An arginine on one of the target's helices sits in the middle of this site, among several other arginines and a few small hydrophobic patches. The target is an acetolactate synthase 3 regulatory subunit domain protein from Sphingomonadales, and the binder is a nanobody. All structures and binding effects described here come from computed models of the complex, and none has been measured.

Target sequence: MNDKIRIDFAMAEGAVLRVLGLIERRGYRLCAIGMTEHEDGETASMELEIAARDAGRDLAVLDRQIRRLVGIRAVARFPMPMASAA

Starting nanobody: QVQLVESGGGLAKPGGSLRLSCVATGTIISDFLVGWYRQAPGKDRELVAEILDEDAISYADSVKGRFTISRDDAKNAVYLQMSDLKSEDTAVYYCNINDDTPTPDSYEGVDYWGQGTRVTVSS

Co-folded model of the target and the binder:
């Protein structure tokens, strides 16, 4: 079963490649990739479909690693985890 | 130069316990994903456990409920407590540190691996 994630990020040289490289190094196969630049010309969203290569990998670990990259504004997983106001 | 030194492997009987330790030198691991992989004879290396922090931990399905990963960033170390050992847990266990810090000229991170510690579970 593939996981779907959306990543909102600040446009900067290399930002897309750093995210994709991290995902592959963490043991995920990239299955589908889409990106939309936002109206402000300074931010964008990536929508990704990925599949873990090892049984038992927890997407929460990858989520936390992505959030640590410079310029990442939000990470959303689908189906959406329990929504948090904070 | 980054070095990872594993210890704690050895011979165990089924149902027994072992505690693996990995101490890193040459880098500070507090911001990195760290973990344990294992490789049995004739098989590919597989994830056993990984930990970023208390709320971000993965375990292989085959070890859930039996193994516990932990880290002690003050000691620059990661541990694997193995309980209820089974013959299929026999393997060389490798410590792994994942340094995904980007540099201006690179989009790739670096993985560091220890030399491994052997765990043998036999009756």
């Amino acid at each position: 079963m593939n996981d779907k994630i959306r990543i909102d990020f600040a446009m900067a040289e290399g930002a897309v490649l750093r995210v994709l490289g991290l995902i592959e190094r963490r043991g995920y196969r990239l299955c589908a990739i889409g990106m939309t630049e936002h109206e402000d010309g300074e931010t964008a969203s990536m929508e990704l479909e990925i599949a873990a290569r090892d049984a038992g990998r927890d997407l929460a670990v990858l989520d936390r690693q992505i959030r640590r990259l410079v310029g990442i504004r939000a990470v959303a997983r689908f189906p959406m985890p329990m929504a948090s106001a904070a | 130069q980054v070095q990872l030194v594993e210890s704690g492997g050895g011979l165990a009987k089924p149902g027994g316990s072992l505690r693996l330790s990995c101490v890193a030198t040459g880098t500070i691991i507090s911001d990195f994903l760290v973990g344990w992989y294992r490789q049995a004879p004739g098989k590919d290396r597989e994830l056993v456990a990984e930990i970023l922090d208390e709320d971000a931990i993965s375990y292989a399905d085959s070890v859930k409920g039996r193994f516990t990963i932990s880290r002690d960033d003050a000691k620059n170390a990661v541990y694997l407590q193995m309980s209820d050992l089974k013959s299929e847990d026999t393997a060389v266990y490798y410590c792994n540190i994942n340094d995904d810090t980007p540099t201006p000229d690179s989009y790739e991170g670096v993985d560091y691996w220890g030399q491994g510690t052997r765990v043998t579970v036999s009756s």

Numbering runs sequentially along each chain and follows no antibody scheme. That central arginine is the target's R26, which shares a helical stretch with L17, R18, L22 and R25 and faces mainly CDR3. CDR2 faces the target's loop residues R57 and D58 and the helix bearing A60, V61, R64, Q65 and R68. Every substitution is in the nanobody and is made on the template, meaning the best design so far.

Round 1 tests G109Q in CDR3, where the glycine only grazes the target's R25. Predicted binding drops. The glutamine lies against the target's L22 and R25 and hydrogen bonds with both, but the binder's D100 loses L22 and its salt bridge to R25, picking up R68 instead. The new contacts seem to come at the expense of more useful ones.

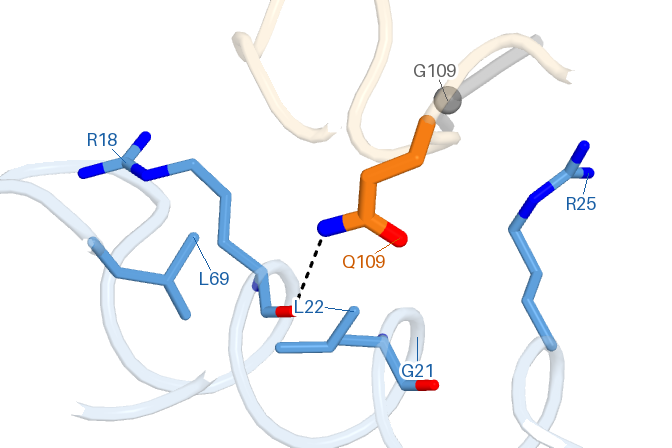
G109Q beside the target's L22 and R25, with the old residue in gray, the new side chain in orange and target residues in blue. Dashes in these pictures mark polar contacts in a single prediction; a bond that most other predictions lack is treated as absent in the text.

Round 2 combines L52I/S58R in CDR2. L52 rests on the target's R64 and R68, while S58 lies against R57 and hydrogen bonds to the backbone of D58. The modelled grip loosens sharply, and no reliable pose emerges. An arginine next to the target's R57 could be repelled, but the branching of isoleucine may also matter.

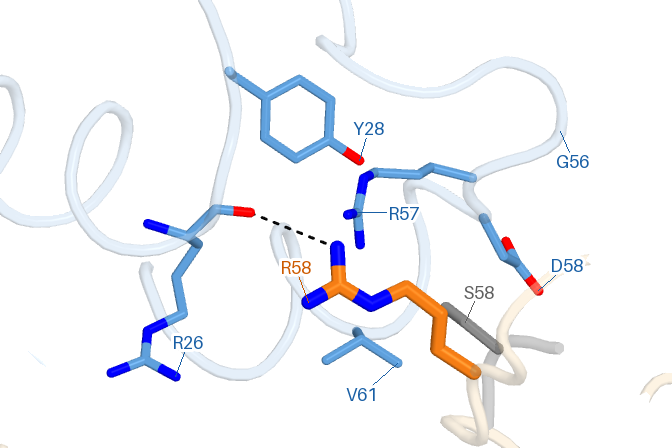
S58R with the target's G56, R57, D58 and V61.

Round 3 makes L33R in CDR1, replacing a leucine that touches the target's R26, V61 and Q65. The complex is predicted to be less stable, and the model cannot place the binder with confidence. The likely cost is trading a hydrophobic contact on V61 for a positive charge near R26.

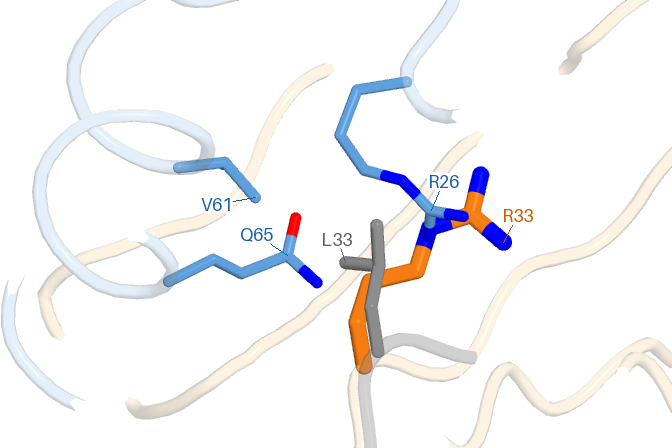
L33R with the target's R26, V61 and Q65.

Round 4 tries Y107L in CDR3, where the tyrosine covers the target's G14 and L17. This seems to leave predicted affinity about where it was, and the template is unchanged. Leucine keeps only the G14 contact, which suggests that the aromatic ring is dispensable.

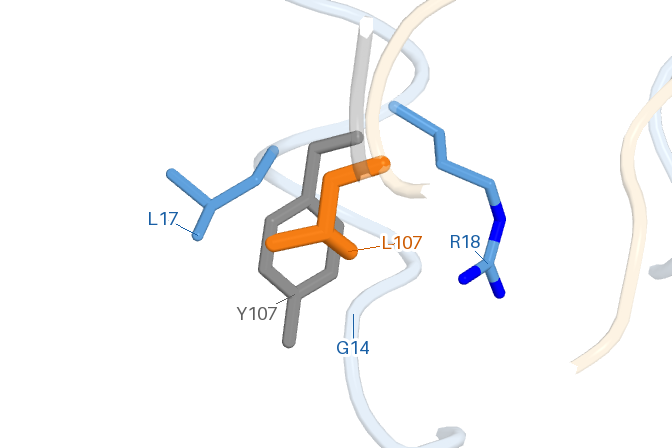
Y107L with the target's G14, L17 and R18.

Round 5 pairs D53N/A56G in CDR2. D53 forms a salt bridge with the target's R64, and A56 sits against V61 and R64. The variant is expected to fall far short of the template, with no trustworthy binding geometry. Removing the charge or the methyl group could each weaken the hold on this helix, and the two effects cannot be separated.

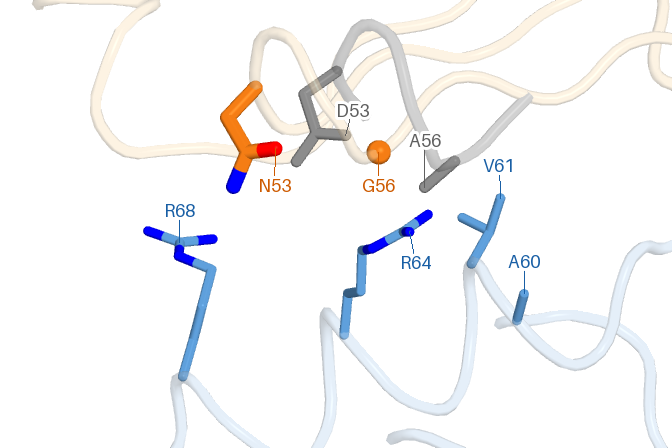
D53N/A56G with the target's A60, V61, R64 and R68.

Round 6 applies L52R/S58A to the leucine on the target's R64 and R68 and the serine bonded to its D58 backbone. The model reports severely impaired binding and settles on no clear pose. Arginine would bring like charges together, and alanine has no hydroxyl to offer, so either may be responsible.

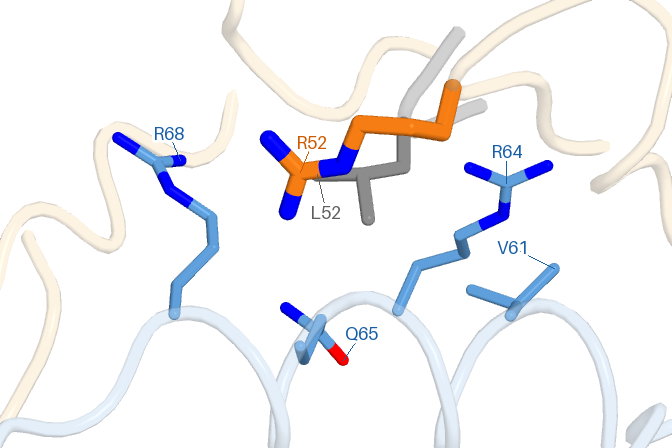
L52R with the target's V61, R64, Q65 and R68.

Round 7 introduces N98E/T101Y in CDR3. N98 lies against the target's R26 and hydrogen bonds to it, whereas T101 has no steady partner. Computed binding drops, and the binder's placement becomes uncertain. An acid near R26 looks complementary, so charge alone does not explain the result, and the added tyrosine may share the blame.

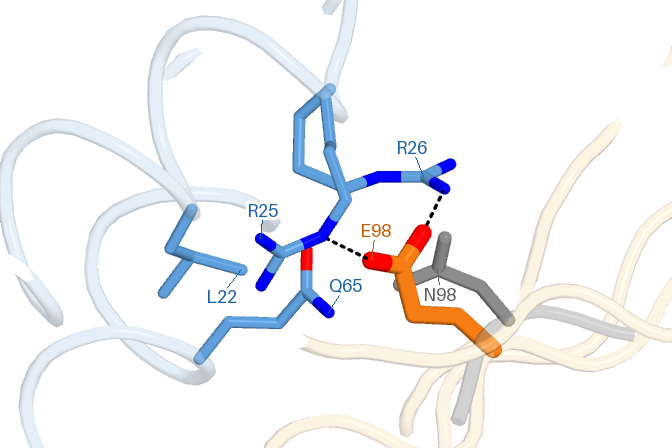
N98E with the target's L22, R25, R26 and Q65.

Round 8 joins A56L/P102V. The CDR2 alanine touches the target's V61 and R64, and the CDR3 proline leans on R18. The predicted grip loosens, with no dependable structure to inspect. Leucine may crowd the helix, or the loop may miss the rigidity of proline.

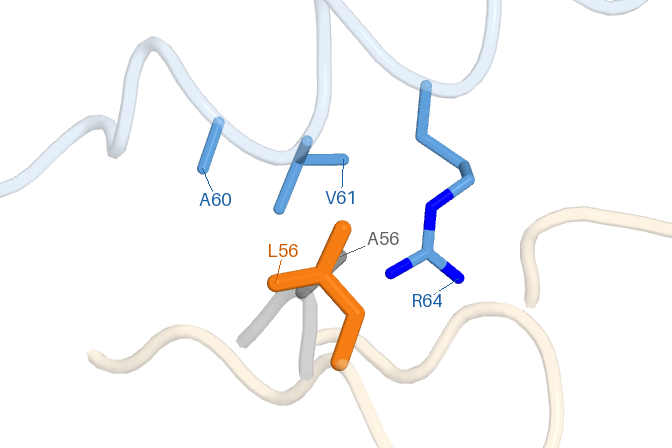
A56L with the target's A60, V61 and R64.

Round 9 tests L33Y/G109T, changing the leucine on the target's R26, V61 and Q65 and the glycine at the edge of R25. The modelled complex is much less stable and has no well-defined arrangement. Each position has already fared poorly with another larger residue, so crowding or lost loop flexibility could contribute.

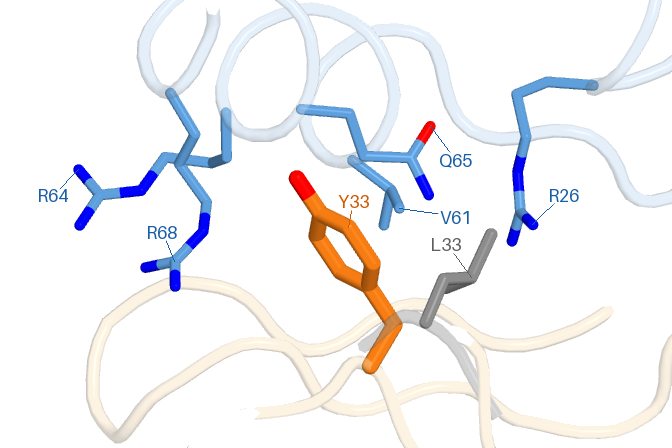
L33Y with the target's R26, V61, R64, Q65 and R68.

Round 10 makes D100E/Y107M in CDR3. D100 touches the target's L22, forms salt bridges with R25 and R26, and hydrogen bonds to Q65, while Y107 covers G14 and L17. Predicted affinity comes out higher, and this variant becomes the template.

E100 keeps the salt bridges and the L22 contact, gives up the Q65 bond and now also lies along R26. M107 settles on the target's L17 and R18 and makes a backbone hydrogen bond to R25. The longer acid and the flexible methionine plausibly fit this helix more closely, though this round cannot divide the credit.

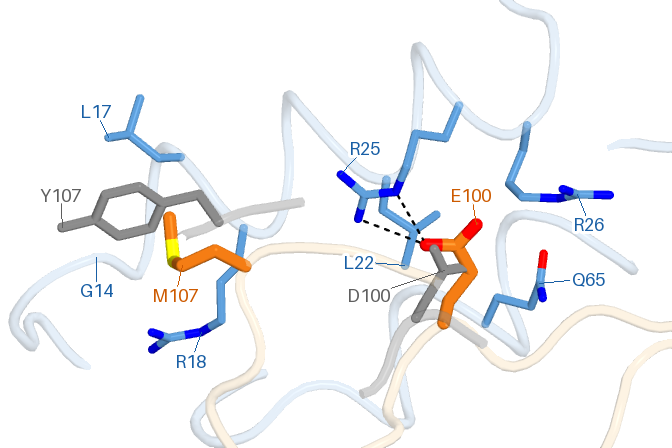
D100E/Y107M with the target's L17, R18, L22, R25 and R26.

Round 11 tries D55Y/N98W. D55 in CDR2 just brushes the target's A60 and R64, and N98 in the new template touches R26 and hydrogen bonds to Q65. The variant is expected to bind far more weakly than the template, and no convincing pose is found. Tryptophan may be too large for the asparagine's place, although D55Y also removes an acid from a basic surface.

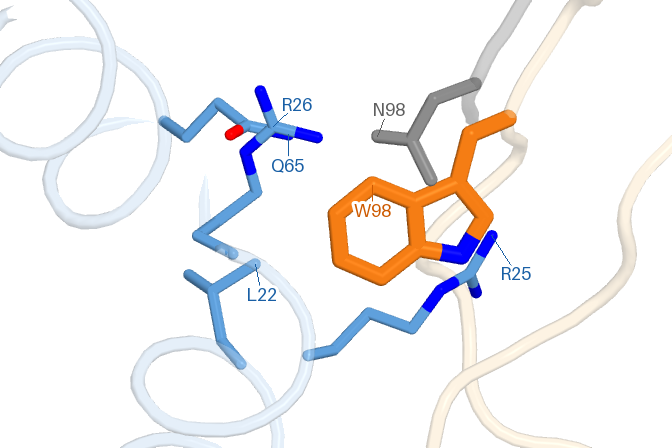
N98W with the target's L22, R25, R26 and Q65.

Round 12 combines S58V/N96F. The serine touches the target's R57 and bonds to the D58 backbone, while N96 in CDR3 hardly reaches R26. Modelled binding is badly impaired, and the docking is unresolved. Every replacement of S58 has lacked its hydroxyl and done poorly, but always alongside another substitution, so its importance remains an inference.

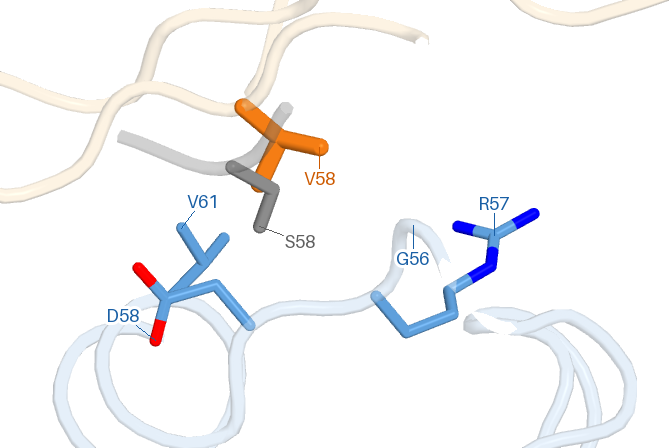
S58V with the target's G56, R57, D58 and V61.

Round 13 pairs D31E/L33F in CDR1. D31 makes a backbone hydrogen bond to the target's R68, and L33 now rests on V61 and Q65. Predicted binding drops steeply, leaving no credible pose. As with arginine and tyrosine, a larger side chain may not fit at position 33, though D31E cannot be excluded as a cause.

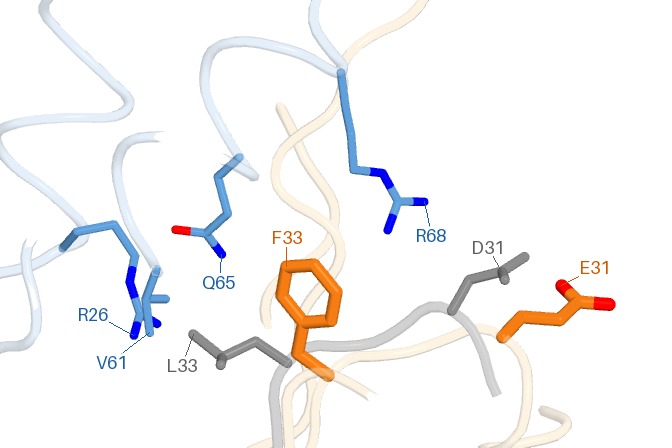
D31E/L33F with the target's R26, V61, Q65 and R68.

Round 14 makes E100Q, neutralizing the glutamate that touches the target's L22 and pairs with R25 and R26. The computed grip loosens. Glutamine turns to the target's Q65, touching it and bonding to its backbone, and the backbone hydrogen bond to R25 passes from the binder's M107 to E108. Since the two side chains are nearly the same size, the lost charge is the likely cause.

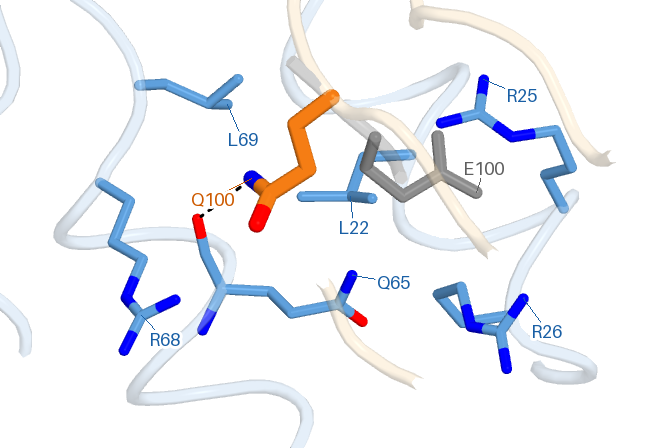
E100Q with the target's L22, R25, R26 and Q65.

Round 15 introduces M107I/D111H in CDR3. M107 lies on the target's L17 and R18 with a backbone bond to R25, and D111 forms a salt bridge with R26. The predicted complex is far less stable, and its geometry is in doubt. Losing the acid may hurt, as may a stiffer, branched side chain at position 107.

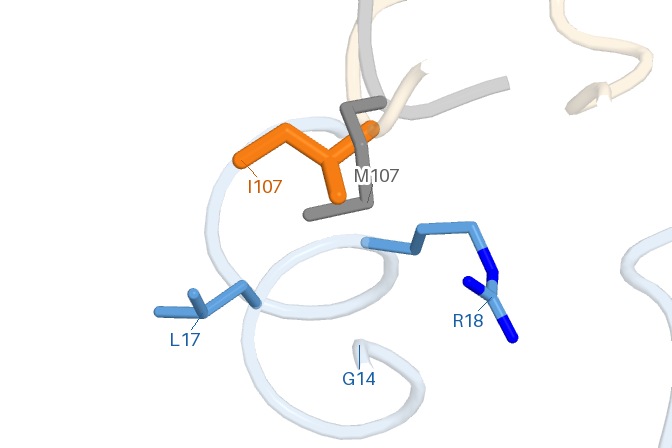
M107I with the target's G14, L17 and R18.

Round 16 tests E100D, shortening the acid on the target's L22, R25 and R26 while keeping M107. This appears to leave modelled affinity lower. Aspartate holds L22 and R25 and bonds to Q65, but it misses R26, and M107 loses its backbone bond to R25. Together with E100Q, this suggests that the position benefits from both the charge and the reach of glutamate.

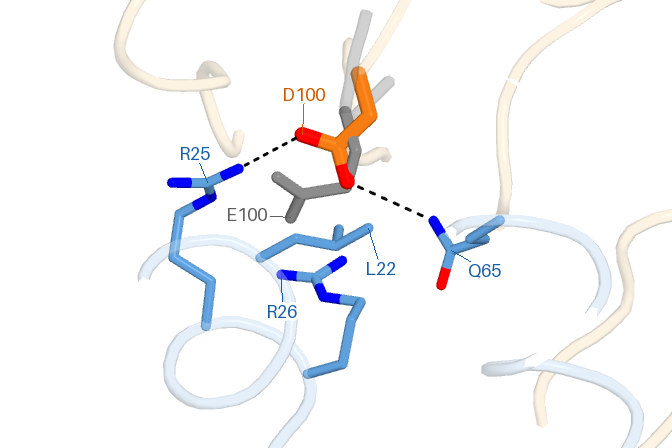
E100D with the target's L22, R25, R26 and Q65.

Round 17 places L52D in CDR2, where the leucine rests on the target's R64 and R68. The variant is expected to fall well below the template, and the model offers no firm pose. Although an acid might seem suited to these arginines, the spot probably needs a side chain that can cover their long hydrocarbon stems.

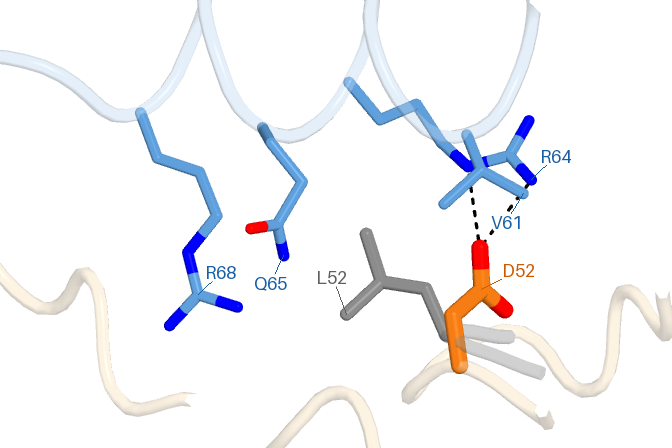
L52D with the target's V61, R64, Q65 and R68.

Round 18 tries E108W in CDR3, where the glutamate only skims the target's R25. The model indicates greatly impaired binding. Tryptophan spreads over the target's L17, G21 and R25, with a backbone hydrogen bond to R25, but M107 loses its own bond there and the distant S58 loses contact with R57. The ring may shift the whole binder, and the substitution also removes a negative charge.

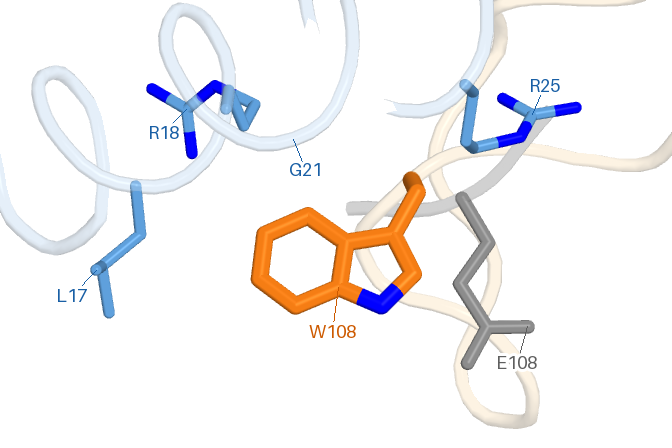
E108W with the target's L17, R18, G21 and R25.

Round 19 makes L52Y, again replacing the leucine on the target's R64 and R68. Predicted binding rises, and the variant becomes the template. Tyrosine keeps both contacts and adds Q65, although the binder's D31 loses its backbone bond to R68. A broad ring probably covers the arginine stems better than leucine does, and may also attract their positive tips.

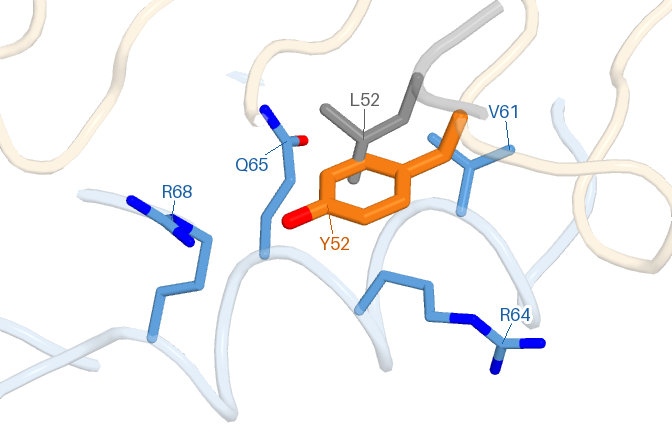
L52Y with the target's V61, R64, Q65 and R68.

The best design overall carries L52Y/D100E/Y107M. It is predicted to bind far better than the starting nanobody, with moderate confidence in the modelled interface.

Final nanobody: QVQLVESGGGLAKPGGSLRLSCVATGTIISDFLVGWYRQAPGKDRELVAEIYDEDAISYADSVKGRFTISRDDAKNAVYLQMSDLKSEDTAVYYCNINDETPTPDSMEGVDYWGQGTRVTVSS

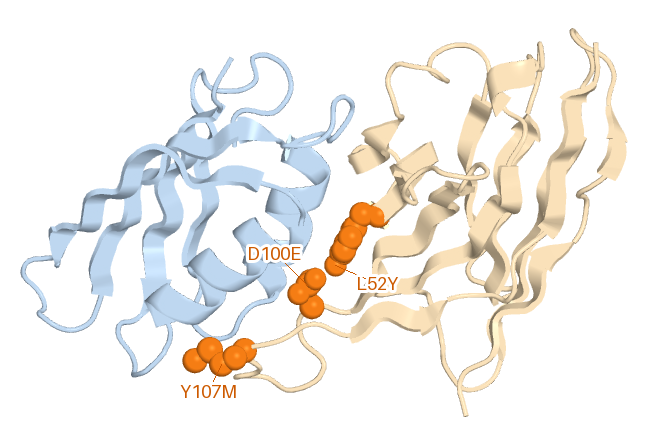
The final complex, with the target in pale blue, the binder in pale orange and the side chains that differ from the start as orange spheres.

The predictions favor a binder that meets this target's arginines with acids in some places and with broad contact in others. The clearest preferences are glutamate at position 100, long enough to pair with the target's R25 and R26, and tyrosine at 52, lying across R64, Q65 and R68. Methionine suits position 107 over the target's G14, L17 and R18, though its own contribution is not established. The binder's E50 and D53 supply further salt bridges, E50 to the target's R26 and R57 and D53 to R64.

Around these, the models favor keeping the binder's L33 and small A56 against the target's V61, S58 on the D58 backbone, and N98 between R26 and Q65, although much of that evidence comes from paired substitutions. They argue against adding positive charge near the target's arginines, putting aspartate at 52, and shortening or neutralizing E100. Larger residues at 108 or 109 are also disfavored, since those that make new contacts there displace existing ones.